Antibody substitutions at the surface of the toxin RelE

A tryptophan on a strand, set beside helices bearing leucines and charged side chains, marked the site in this run. The target was the addiction module toxin RelE from Bdellovibrionales, and the binder was an antibody Fv.

Target sequence: MNHVVWNQKVLKELRSFPEEVKDQLGFLIYRLQLGENVGMPQSRSMSSLGMGCHELRVKDKSGIFRVFYYLKIKDKVLIFHAFQKKTEKTSAKDLEQGKKNLKEMLNEKV

Starting antibody: VH: EVQLVESGGGLVQPGGSLRLSCAASGFDFSDNQYHWVRQSPGKGLEWVARIHVMLESIRYADSVKGRFTISADTSKNTAYLQMNSLRAEDTAIYYCSRQSRDSRFTLKYWGQGTLVTVSS VL: DIQMTQSPILLSASVGDRVTITCRASQDIGNNLAWYQQRTNGSPRLLIYSASKLQSGVPSRFSGSRSGTDFTLTISSLQPEDEADYYCQQYKNSKVTFGAGTKVEIK

The two are predicted to dock like this:
């Protein structure tokens, strides 16, 4: 059983997503809370973000969405970035924002 | 201990409105998903709506879409069902339910139900 | 939407009998199937989840099984307190649906 830790800016972004996307994401995040491993095609490891980093992968009619999460803290899942994908490759801006957000979350007393 | 208490049911005329409340205690309200399930004579259990509290992710049954609105107030640990444009076929006992943390979308915790009667 | 076809609608049996209730899903739902009991004037009670896993506090005479899209709830030796309505529920996704229910009566 994992506790989900939300960054407020990220949560605001998630809440702005289309309902179908949020429905799929809520489903996947709940699986992470249960301690389930979520693999391809819904999740993959993100070595470019560092050890323990992963992305949730969802899509609907409006586009492709990604959510970065971190698993290296016992009994926690850190949700640290969310965005709609504009190109096939994740933009450098999203990678940098994710790294910044994760650093902030790891430096906070949680 | 987990407790769910529904309130707000009653008698209402067709076309009227009611707001149901589901007060929750004994667990982290915001880390969960809440459901409204209704039961009318002869129809059994019918799922109505779901909310993921933190994501504000919402889903409705087709039979109520556009007429009912599910919401939550984390400061009050309460989920709501705003029911508008009520019809006779909406007459039912309305249960609030919380899904189990042990398994996905299984409805482990149920309130006592609140009766909604839609009649002239 | 995923439809659940539950049978029988009514089942009358004696104490000690083996009772079997079935649900068929309109599409593949994997093991995402739960069974509920509802006694007269009571709220629904979760019995079985993941098709075959017994919920804590539920007597071991209850069991669940799956064959493809067909799901079975079995009560191995019916007891007087098992007189109730029984519902299956699919939860493959967030738009869950219930079977129409089975009334189990004691003769």
């Amino acid at each position: 059983m994992n506790h989900v830790v939300w960054n407020q800016k990220v949560l605001k972004e998630l809440r702005s997503f289309p309902e179908e996307v949020k429905d799929q994401l809520g489903f996947l995040i709940y699986r992470l809370q249960l301690g389930e491993n979520v693999g391809m095609p819904q999740s993959r490891s993100m070595s470019s973000l560092g050890m323990g980093c992963h992305e949730l992968r969802v899509k609907d009619k409006s586009g492709i969405f990604r959510v970065f999460y971190y698993l290296k803290i016992k009994d926690k899942v850190l949700i640290f970035h969310a965005f709609q994908k504009k190109t096939e490759k994740t933009s450098a801006k999203d990678l940098e924002q994710g790294k910044k957000n994760l650093k902030e979350m790891l430096n906070e007393k949680v | 201990e987990v407790q769910l208490v529904e309130s707000g049911g009653g008698l209402v005329q067709p076309g009227g409105s009611l707001r149901l409340s589901c007060a929750a205690s004994g667990f982290d309200f915001s880390d969960n998903q809440y459901h409204w399930v209704r039961q009318s004579p002869g129809k059994g259990l019918e799922w109505v709506a779901r909310i993921h509290v933190m994501l504000e992710s919402i889903r409705y049954a087709d039979s109520v879409k556009g007429r009912f609105t599910i919401s939550a107030d984390t400061s009050k640990n309460t989920a709501y069902l705003q029911m508008n444009s009520l019809r006779a076929e909406d007459t039912a006992i309305y249960y609030c339910s919380r899904q189990s943390r042990d398994s996905r979308f299984t409805l482990k915790y149920w309130g006592q139900g609140t009766l909604v009667t839609v009649s002239s | 939407d995923i439809q659940m076809t539950q049978s029988p609608i009514l089942l009358s049996a004696s104490v000690g009998d083996r009772v079997t209730i079935t649900c068929r899903a309109s599409q593949d739902i994997g093991n995402n199937l739960a069974w509920y009991q509802q006694r007269t004037n009571g709220s629904p009670r979760l019995l079985i989840y993941s098709a075959s896993k017994l919920q804590s506090g539920v007597p071991s005479r209850f069991s669940g099984s799956r064959s493809g899209t067909d799901f079975t709830l079995t009560i191995s030796s019916l007891q007087p307190e098992d007189e109730a309505d029984y519902y299956c529920q699919q939860y493959k996704n967030s738009k869950v649906t219930f079977g129409a229910g089975t009334k189990v009566e004691i003769k």

All structures and outcomes here came from computed models assessed at the interface, and none was measured. Antibody residues carry H: or L: for the heavy or light chain, target residues have no prefix, and numbering is sequential along each chain.

In the starting design, which served as the first lead, CDR-H2 lay against that tryptophan, W6, and reached across R15, K22 and the acidic E19, E20 and D23. CDR-H3 covered F27 and Y30.

1. The first trial combined H:S57R, H:S100V, L:K92W and L:N93D. H:S57 had rested on K22 and hydrogen-bonded to the D23 backbone, the H:S100 backbone had bonded to Y30, and both light-chain residues had grazed F27. Predicted affinity was much lower, and no reliable pose emerged. Arginine may have crowded the helix, but its effect was not isolated.

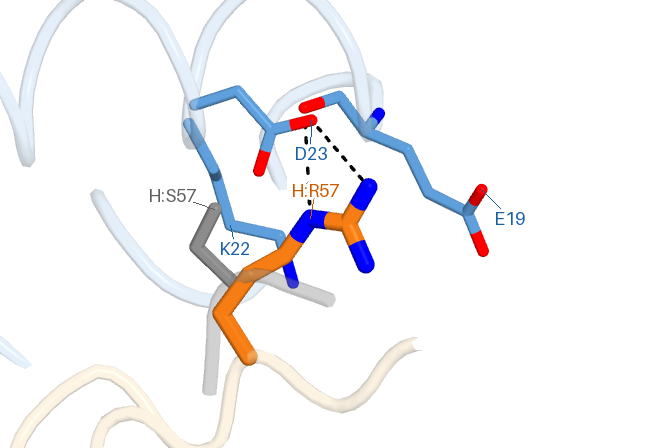
H:S57R is shown near E19, K22 and D23, with the old side chain gray, the new one orange and target residues blue. Here and below, any dashes link polar atoms that lie close in one sampled model; a bond that most other predictions lack is treated as absent in the text.

2. Next came H:S100K, H:D102P, H:R104S and L:S94H. In CDR-H3, H:S100 had bonded to Y30, H:D102 had brushed M1 and L34, and H:R104 had leaned on F27, while L:S94 had hydrogen-bonded to D23. The set was predicted to impair binding. The antibody could not be placed with confidence, leaving the cause unclear.

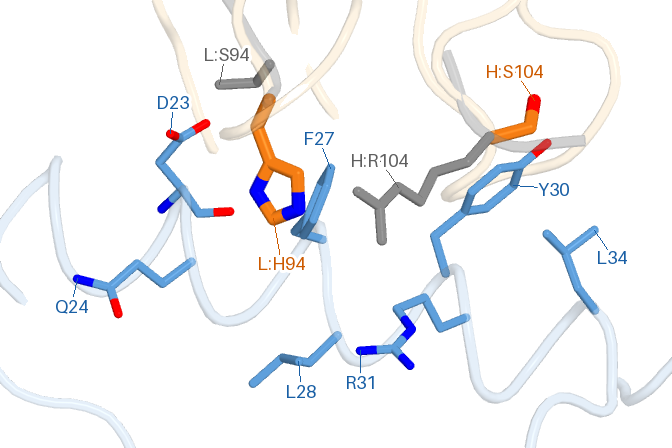
H:R104S and L:S94H are laid onto the earlier pose, near D23, F27, Y30 and R31.

3. H:M54F and H:R104Y introduced aromatic rings. The methionine had touched W6 and L11, and the arginine had lain on F27, close to the similarly charged R31. The pair was predicted to improve binding and became the current lead. H:F54 kept the old contacts, including a backbone bond to R15, and added I29. H:Y104 covered G26, F27 and Y30 and hydrogen-bonded to the G26 backbone. Fuller hydrophobic packing and relief of charge repulsion probably helped, though neither substitution was tested alone.

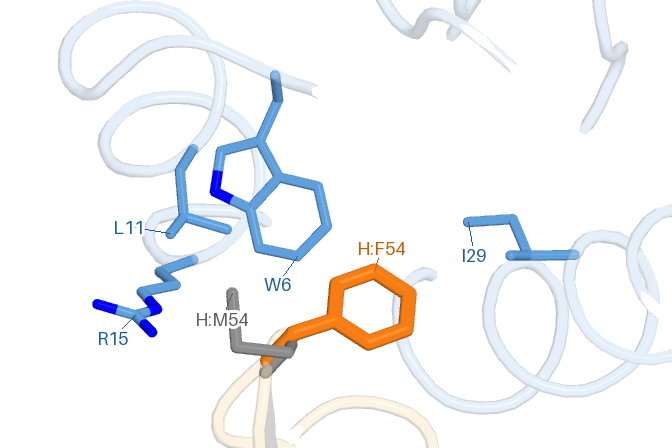
H:M54F is shown with W6, L11, R15 and I29.

4. This trial made H:D31L, H:R50F, H:E56R and H:Y104F. H:D31 had skimmed V4 and Q33, H:R50 and H:E56 had formed salt bridges with D23 and R15 respectively, and H:Y104 had bonded to G26. The variant was expected to be a weaker binder. H:L31 settled against V4, W6 and Q33, and H:F104 retained the ring contacts without the hydrogen bond. Losing the salt bridges and setting H:R56 beside the positive R15 plausibly outweighed the added packing.

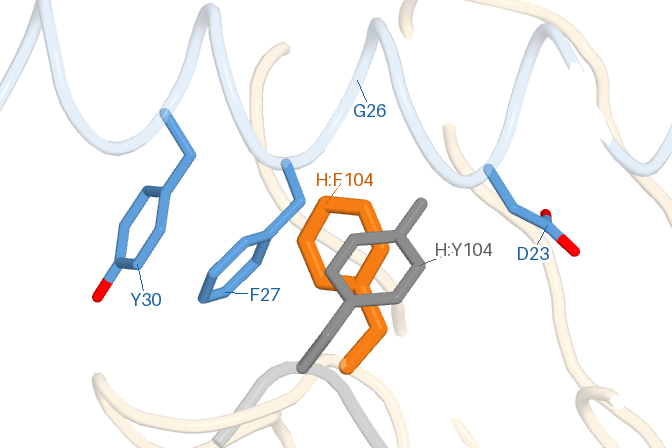
H:Y104F is shown near G26, F27 and Y30, with the old binder laid onto the new pose.

5. H:D28S, H:S57Q, H:S103I and L:S94D followed. H:S57 had hydrogen-bonded to E19 and D23, while the others had only grazed the target's H3, Y30 and D23 respectively. Predicted affinity fell sharply, with no dependable pose. Extra bulk at H:57 or an acid facing D23 could have been responsible.

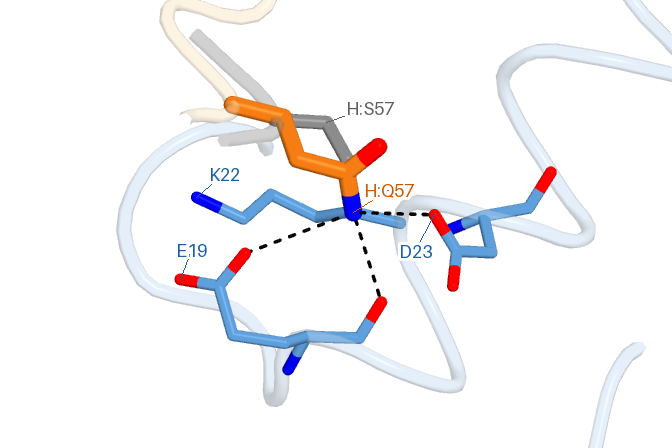
H:S57Q is shown beside E19, K22 and D23.

6. H:I58V was paired with H:Y104I. H:I58 had bonded to E19 through its backbone, and the tyrosine had spanned G26, F27 and Y30. The pair was predicted to impair binding severely. The pose shifted, and although H:V58 kept its backbone bond, H:I104 reached only F27. A branched aliphatic side chain seemed a poor replacement for a flat ring over the space left by G26.

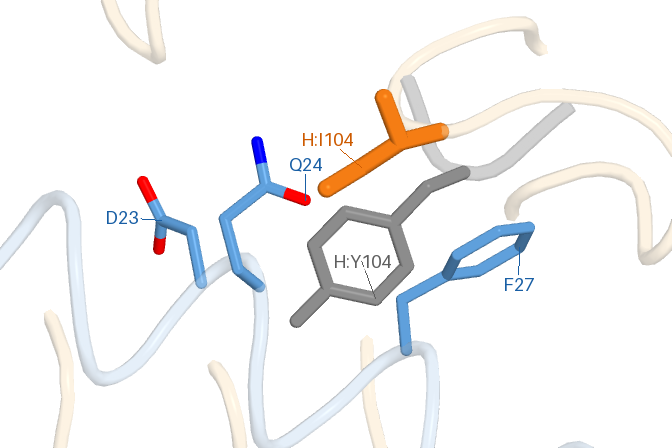
H:Y104I is shown near D23, Q24 and F27, with the old binder laid onto the new pose.

7. H:D102E alone lengthened a CDR-H3 acid that had scarcely reached Y30. Predicted affinity was higher, and this became the current lead. H:E102 made a backbone hydrogen bond with Y30, and H:R59 regained a salt bridge to E20. Since the charge was unchanged, the benefit probably came from how the loop settled.

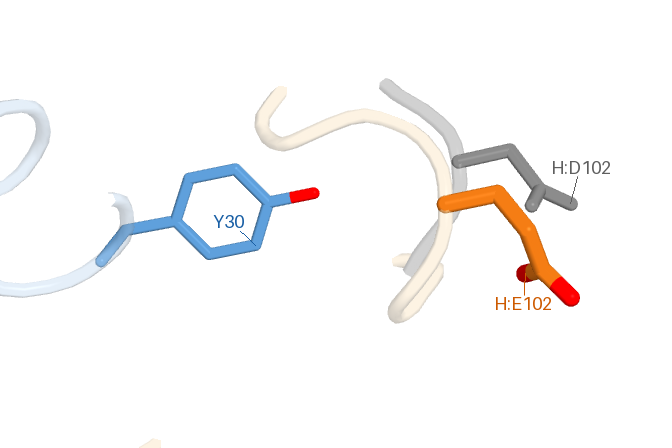
H:D102E is shown with Y30.

8. H:R50H and H:E56D shortened the residues that had salt-bridged D23 and R15. A much weaker binder was expected. H:H50 made no lasting contact, H:D56 kept only its backbone bond to K22, and the bonds from H:E102 and H:S103 to Y30 disappeared. Aspartate apparently lacked the reach for R15, while histidine offered less length and charge than arginine.

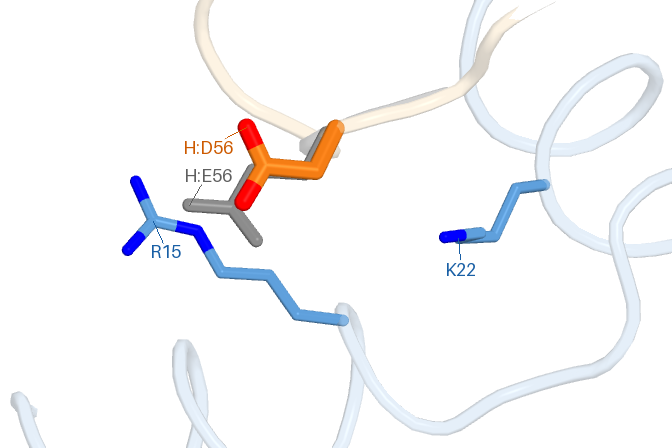
H:E56D is shown with R15 and K22.

9. H:S57L and L:S94G replaced serines that had both hydrogen-bonded to D23, with H:S57 also touching K22. Predicted affinity was lower. H:L57 pressed against E19 and D23, H:I58 lost its bond to E19, and H:R59 switched from E20 to E19. A greasy side chain probably suited this acidic patch poorly, though the lost light-chain bond may also have mattered.

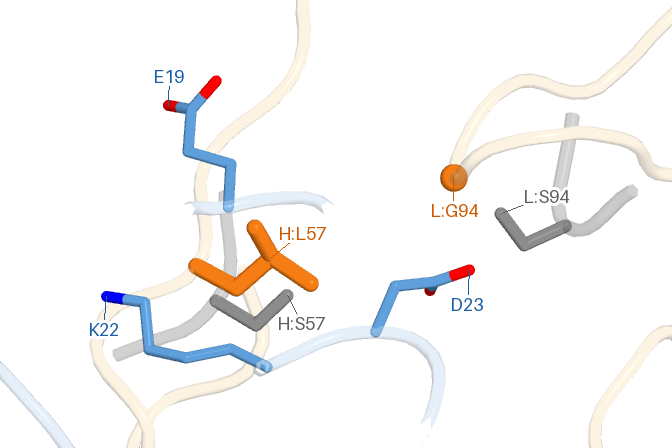
H:S57L and L:S94G are shown with E19, K22 and D23.

10. H:S57G came with H:I58V. The serine had contacted K22 and D23, and the isoleucine backbone had bonded to E19. The variant was expected to be a stronger binder and became the current lead. H:G57 only brushed E19 and K22, and H:V58 preserved the backbone bond, so the contacts did not explain the gain. Glycine may have eased the loop's fit against the helix. Valine's presence here also pointed to H:Y104I as the likelier problem in trial 6.

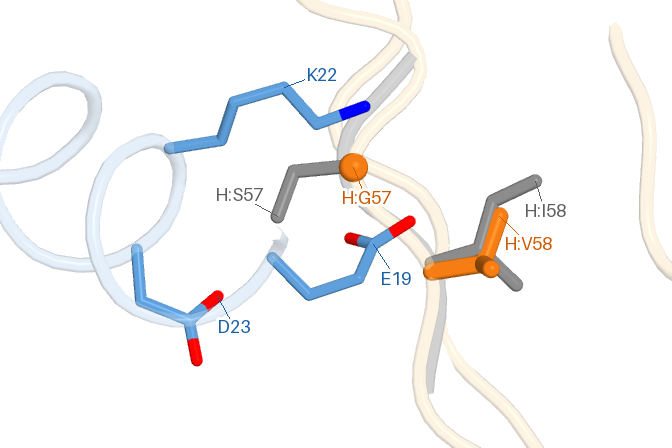
H:S57G and H:I58V are shown beside E19, K22 and D23.

11. CDR-H2 received H:V53Q, H:G57K, H:V58N and H:R59F. H:V53 had lightly touched R15, H:G57 had lain near E19 and K22, H:V58 had bonded to E19, and H:R59 had paired with D23. These were predicted to impair binding greatly, and the pose was uncertain. Crowding at H:57 and removal of the salt bridge were plausible causes.

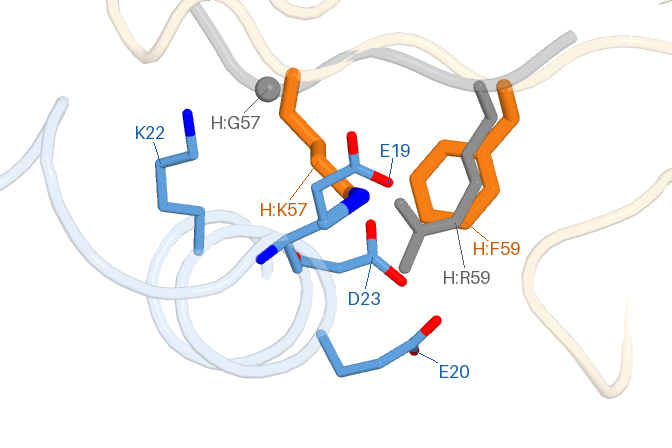
H:G57K and H:R59F are shown with E19, E20, K22 and D23.

12. H:D31N and L:Q55A accompanied the reversions H:F54M and H:G57S. H:D31 had rested on Q33, L:Q55 had made no stable contact, H:F54 had nestled among V4, W6, L11, L14 and I79, and H:G57 had skimmed the helix. Predicted affinity dropped. H:S57 bonded to E19 and D23, but H:M54 packed only against W6 and L11, suggesting that methionine filled the hydrophobic patch less well.

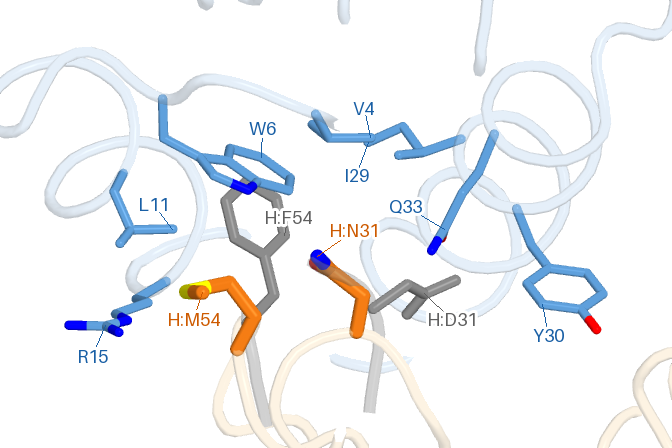
H:F54M and H:D31N are shown with V4, W6, L11 and Q33 among their neighbors.

13. H:D31S and H:E56L removed two acids. H:D31 had touched Q33, and H:E56 had lain along R15 and salt-bridged it. The pair was predicted to impair binding. H:S31 hydrogen-bonded to Q33, and H:L56 still lay against R15. Losing the charge pair was a likely cost, with too little gained here to offset it.

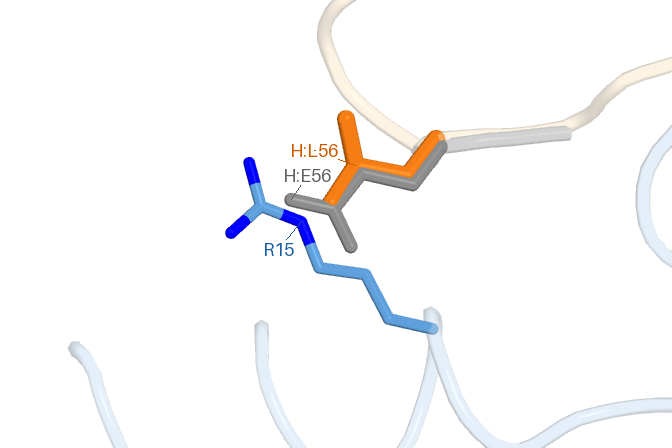
H:E56L is shown against R15.

14. The substitutions were H:S30I, H:F54W, H:S103P and L:S94T. H:F54 had occupied the W6 patch and the H:S103 backbone had bonded to Y30, while H:S30 and L:S94 had made only glancing contacts. Predicted affinity was far lower. H:W54 stayed in the patch and L:T94 bonded to D23, but H:P103 lost Y30 and H:L55 lost L25. Proline may have distorted CDR-H3, or the larger ring may have displaced its neighbor.

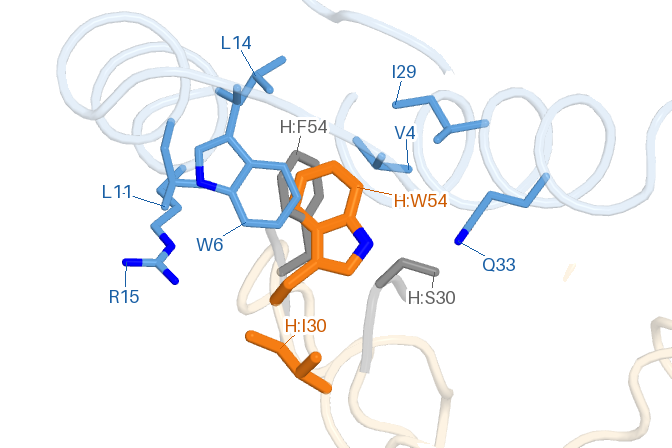
H:F54W and H:S30I are shown near V4, W6, L11, L14 and I29.

15. H:S30Q, H:D31N, H:G57E and H:R101L were tried together. H:S30 had grazed the target's H3, H:D31 had met Q33, H:G57 had brushed E19 and K22, and the H:R101 backbone had bonded to Y30. This was expected to be a far weaker binder. H:N31 bonded to V4 and W6, and H:L101 reached M1, but H:E57 sat close to E19 and D23. Repulsion among those acids was the likeliest explanation.

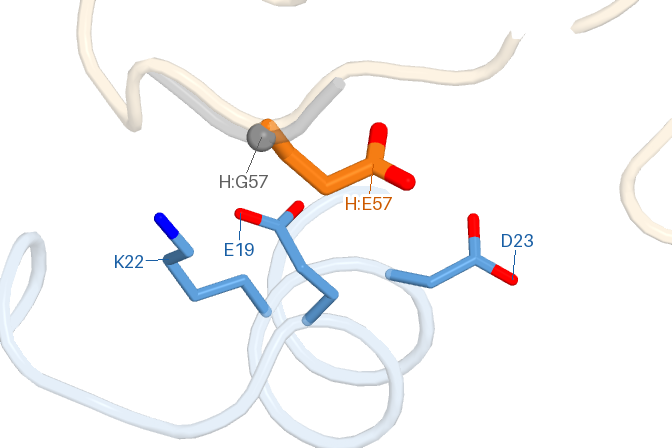
H:G57E is shown with E19, K22 and D23.

16. H:D31S and H:E56L returned alongside H:D28T and H:R101F. H:D31 had touched Q33, H:E56 had paired with R15, H:D28 had lacked a steady partner, and H:R101 had made a backbone bond to Y30. The combination was predicted to improve binding and became the current lead. H:F101 kept that bond and lay against M1, H:L56 stayed on R15, and H:N32 gained a hydrogen bond to Q33. Only H:D28T and H:R101F separated this from trial 13. Because H:T28 made no lasting contact, phenylalanine was the more probable contributor.

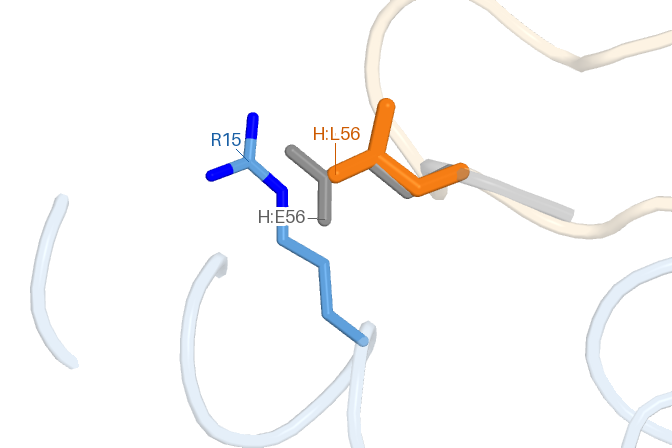
H:E56L is shown next to R15.

17. This trial introduced H:T28V, H:L55Y, H:S103T and L:S94P. H:L55 had fitted among W6, L14, K22 and L25, and H:S103 had bonded to Y30, whereas L:S94 had scarcely met D23 and H:T28 had no regular partner. Predicted affinity was much lower, without a trustworthy pose. Tyrosine may have overfilled the leucine's niche, although proline could also have disturbed CDR-L3.

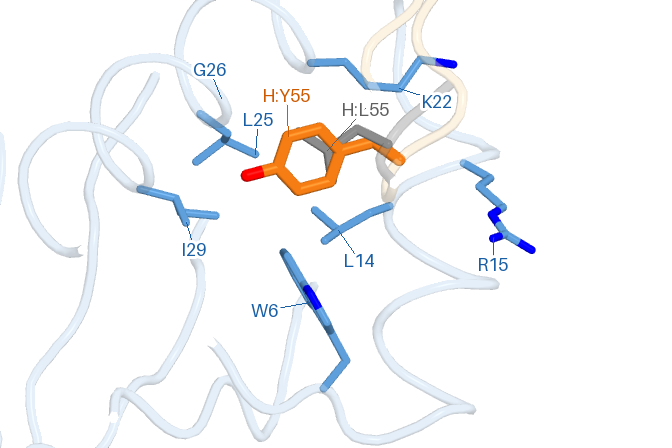
H:L55Y is shown among W6, L14, K22 and L25.

18. H:T28E, H:G57D, H:E102G and H:S103L were combined. H:T28 had held no contact, H:G57 had skimmed E19 and K22, H:E102 had grazed Y30, and H:S103 had bonded to it. The set was predicted to impair binding substantially, and no convincing pose was found. Another acid near E19 was a reasonable suspect, as was a looser CDR-H3.

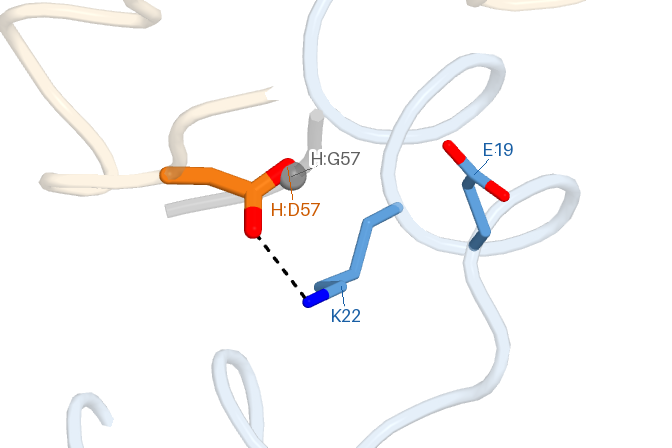
H:G57D is shown with E19 and K22.

The best design was the lead from trial 16, with predicted affinity far above the start and a confidently modelled interface. It carried H:D28T, H:D31S, H:M54F, H:E56L, H:S57G, H:I58V, H:R101F, H:D102E and H:R104Y, with the light chain unchanged.

Final antibody: VH: EVQLVESGGGLVQPGGSLRLSCAASGFTFSSNQYHWVRQSPGKGLEWVARIHVFLLGVRYADSVKGRFTISADTSKNTAYLQMNSLRAEDTAIYYCSRQSFESYFTLKYWGQGTLVTVSS VL: DIQMTQSPILLSASVGDRVTITCRASQDIGNNLAWYQQRTNGSPRLLIYSASKLQSGVPSRFSGSRSGTDFTLTISSLQPEDEADYYCQQYKNSKVTFGAGTKVEIK

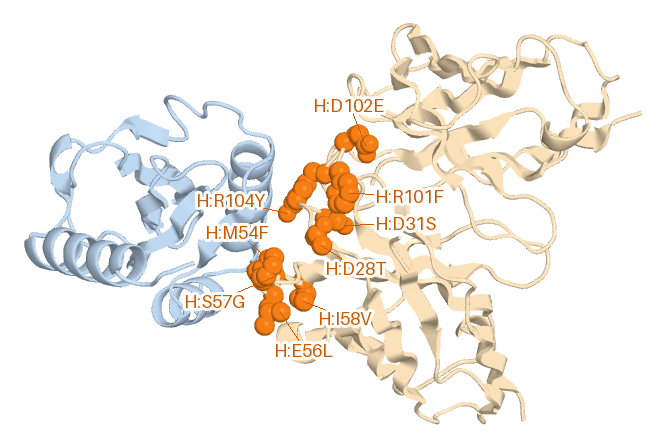
The final complex is shown with the target pale blue, the binder pale orange and side chains that differ from the start as orange spheres.

For this target, the predictions favored hydrophobic packing around W6, supplied by phenylalanine at H:54 and leucine at H:55. They also favored aromatic rings in CDR-H3, with tyrosine at H:104 across G26, F27 and Y30 and phenylalanine at H:101 against M1, backed by main-chain bonds to Y30. Arginines at H:50 and H:59 complemented the acidic patch around D23, while glycine at H:57 sat beside the backbone bond from H:58 to E19. Glutamate was preferred to aspartate at H:102, the only substitution tested alone. At H:56, glutamate paired with R15, and leucine was carried forward only with changes elsewhere.

The warnings were less certain because they came from combined substitutions. The models argued against bulky or charged residues at H:57, removing either arginine facing D23, and arginine or aspartate at H:56. They also disfavored replacing the H:104 tyrosine and enlarging the hydrophobic pair to tryptophan at H:54 or tyrosine at H:55.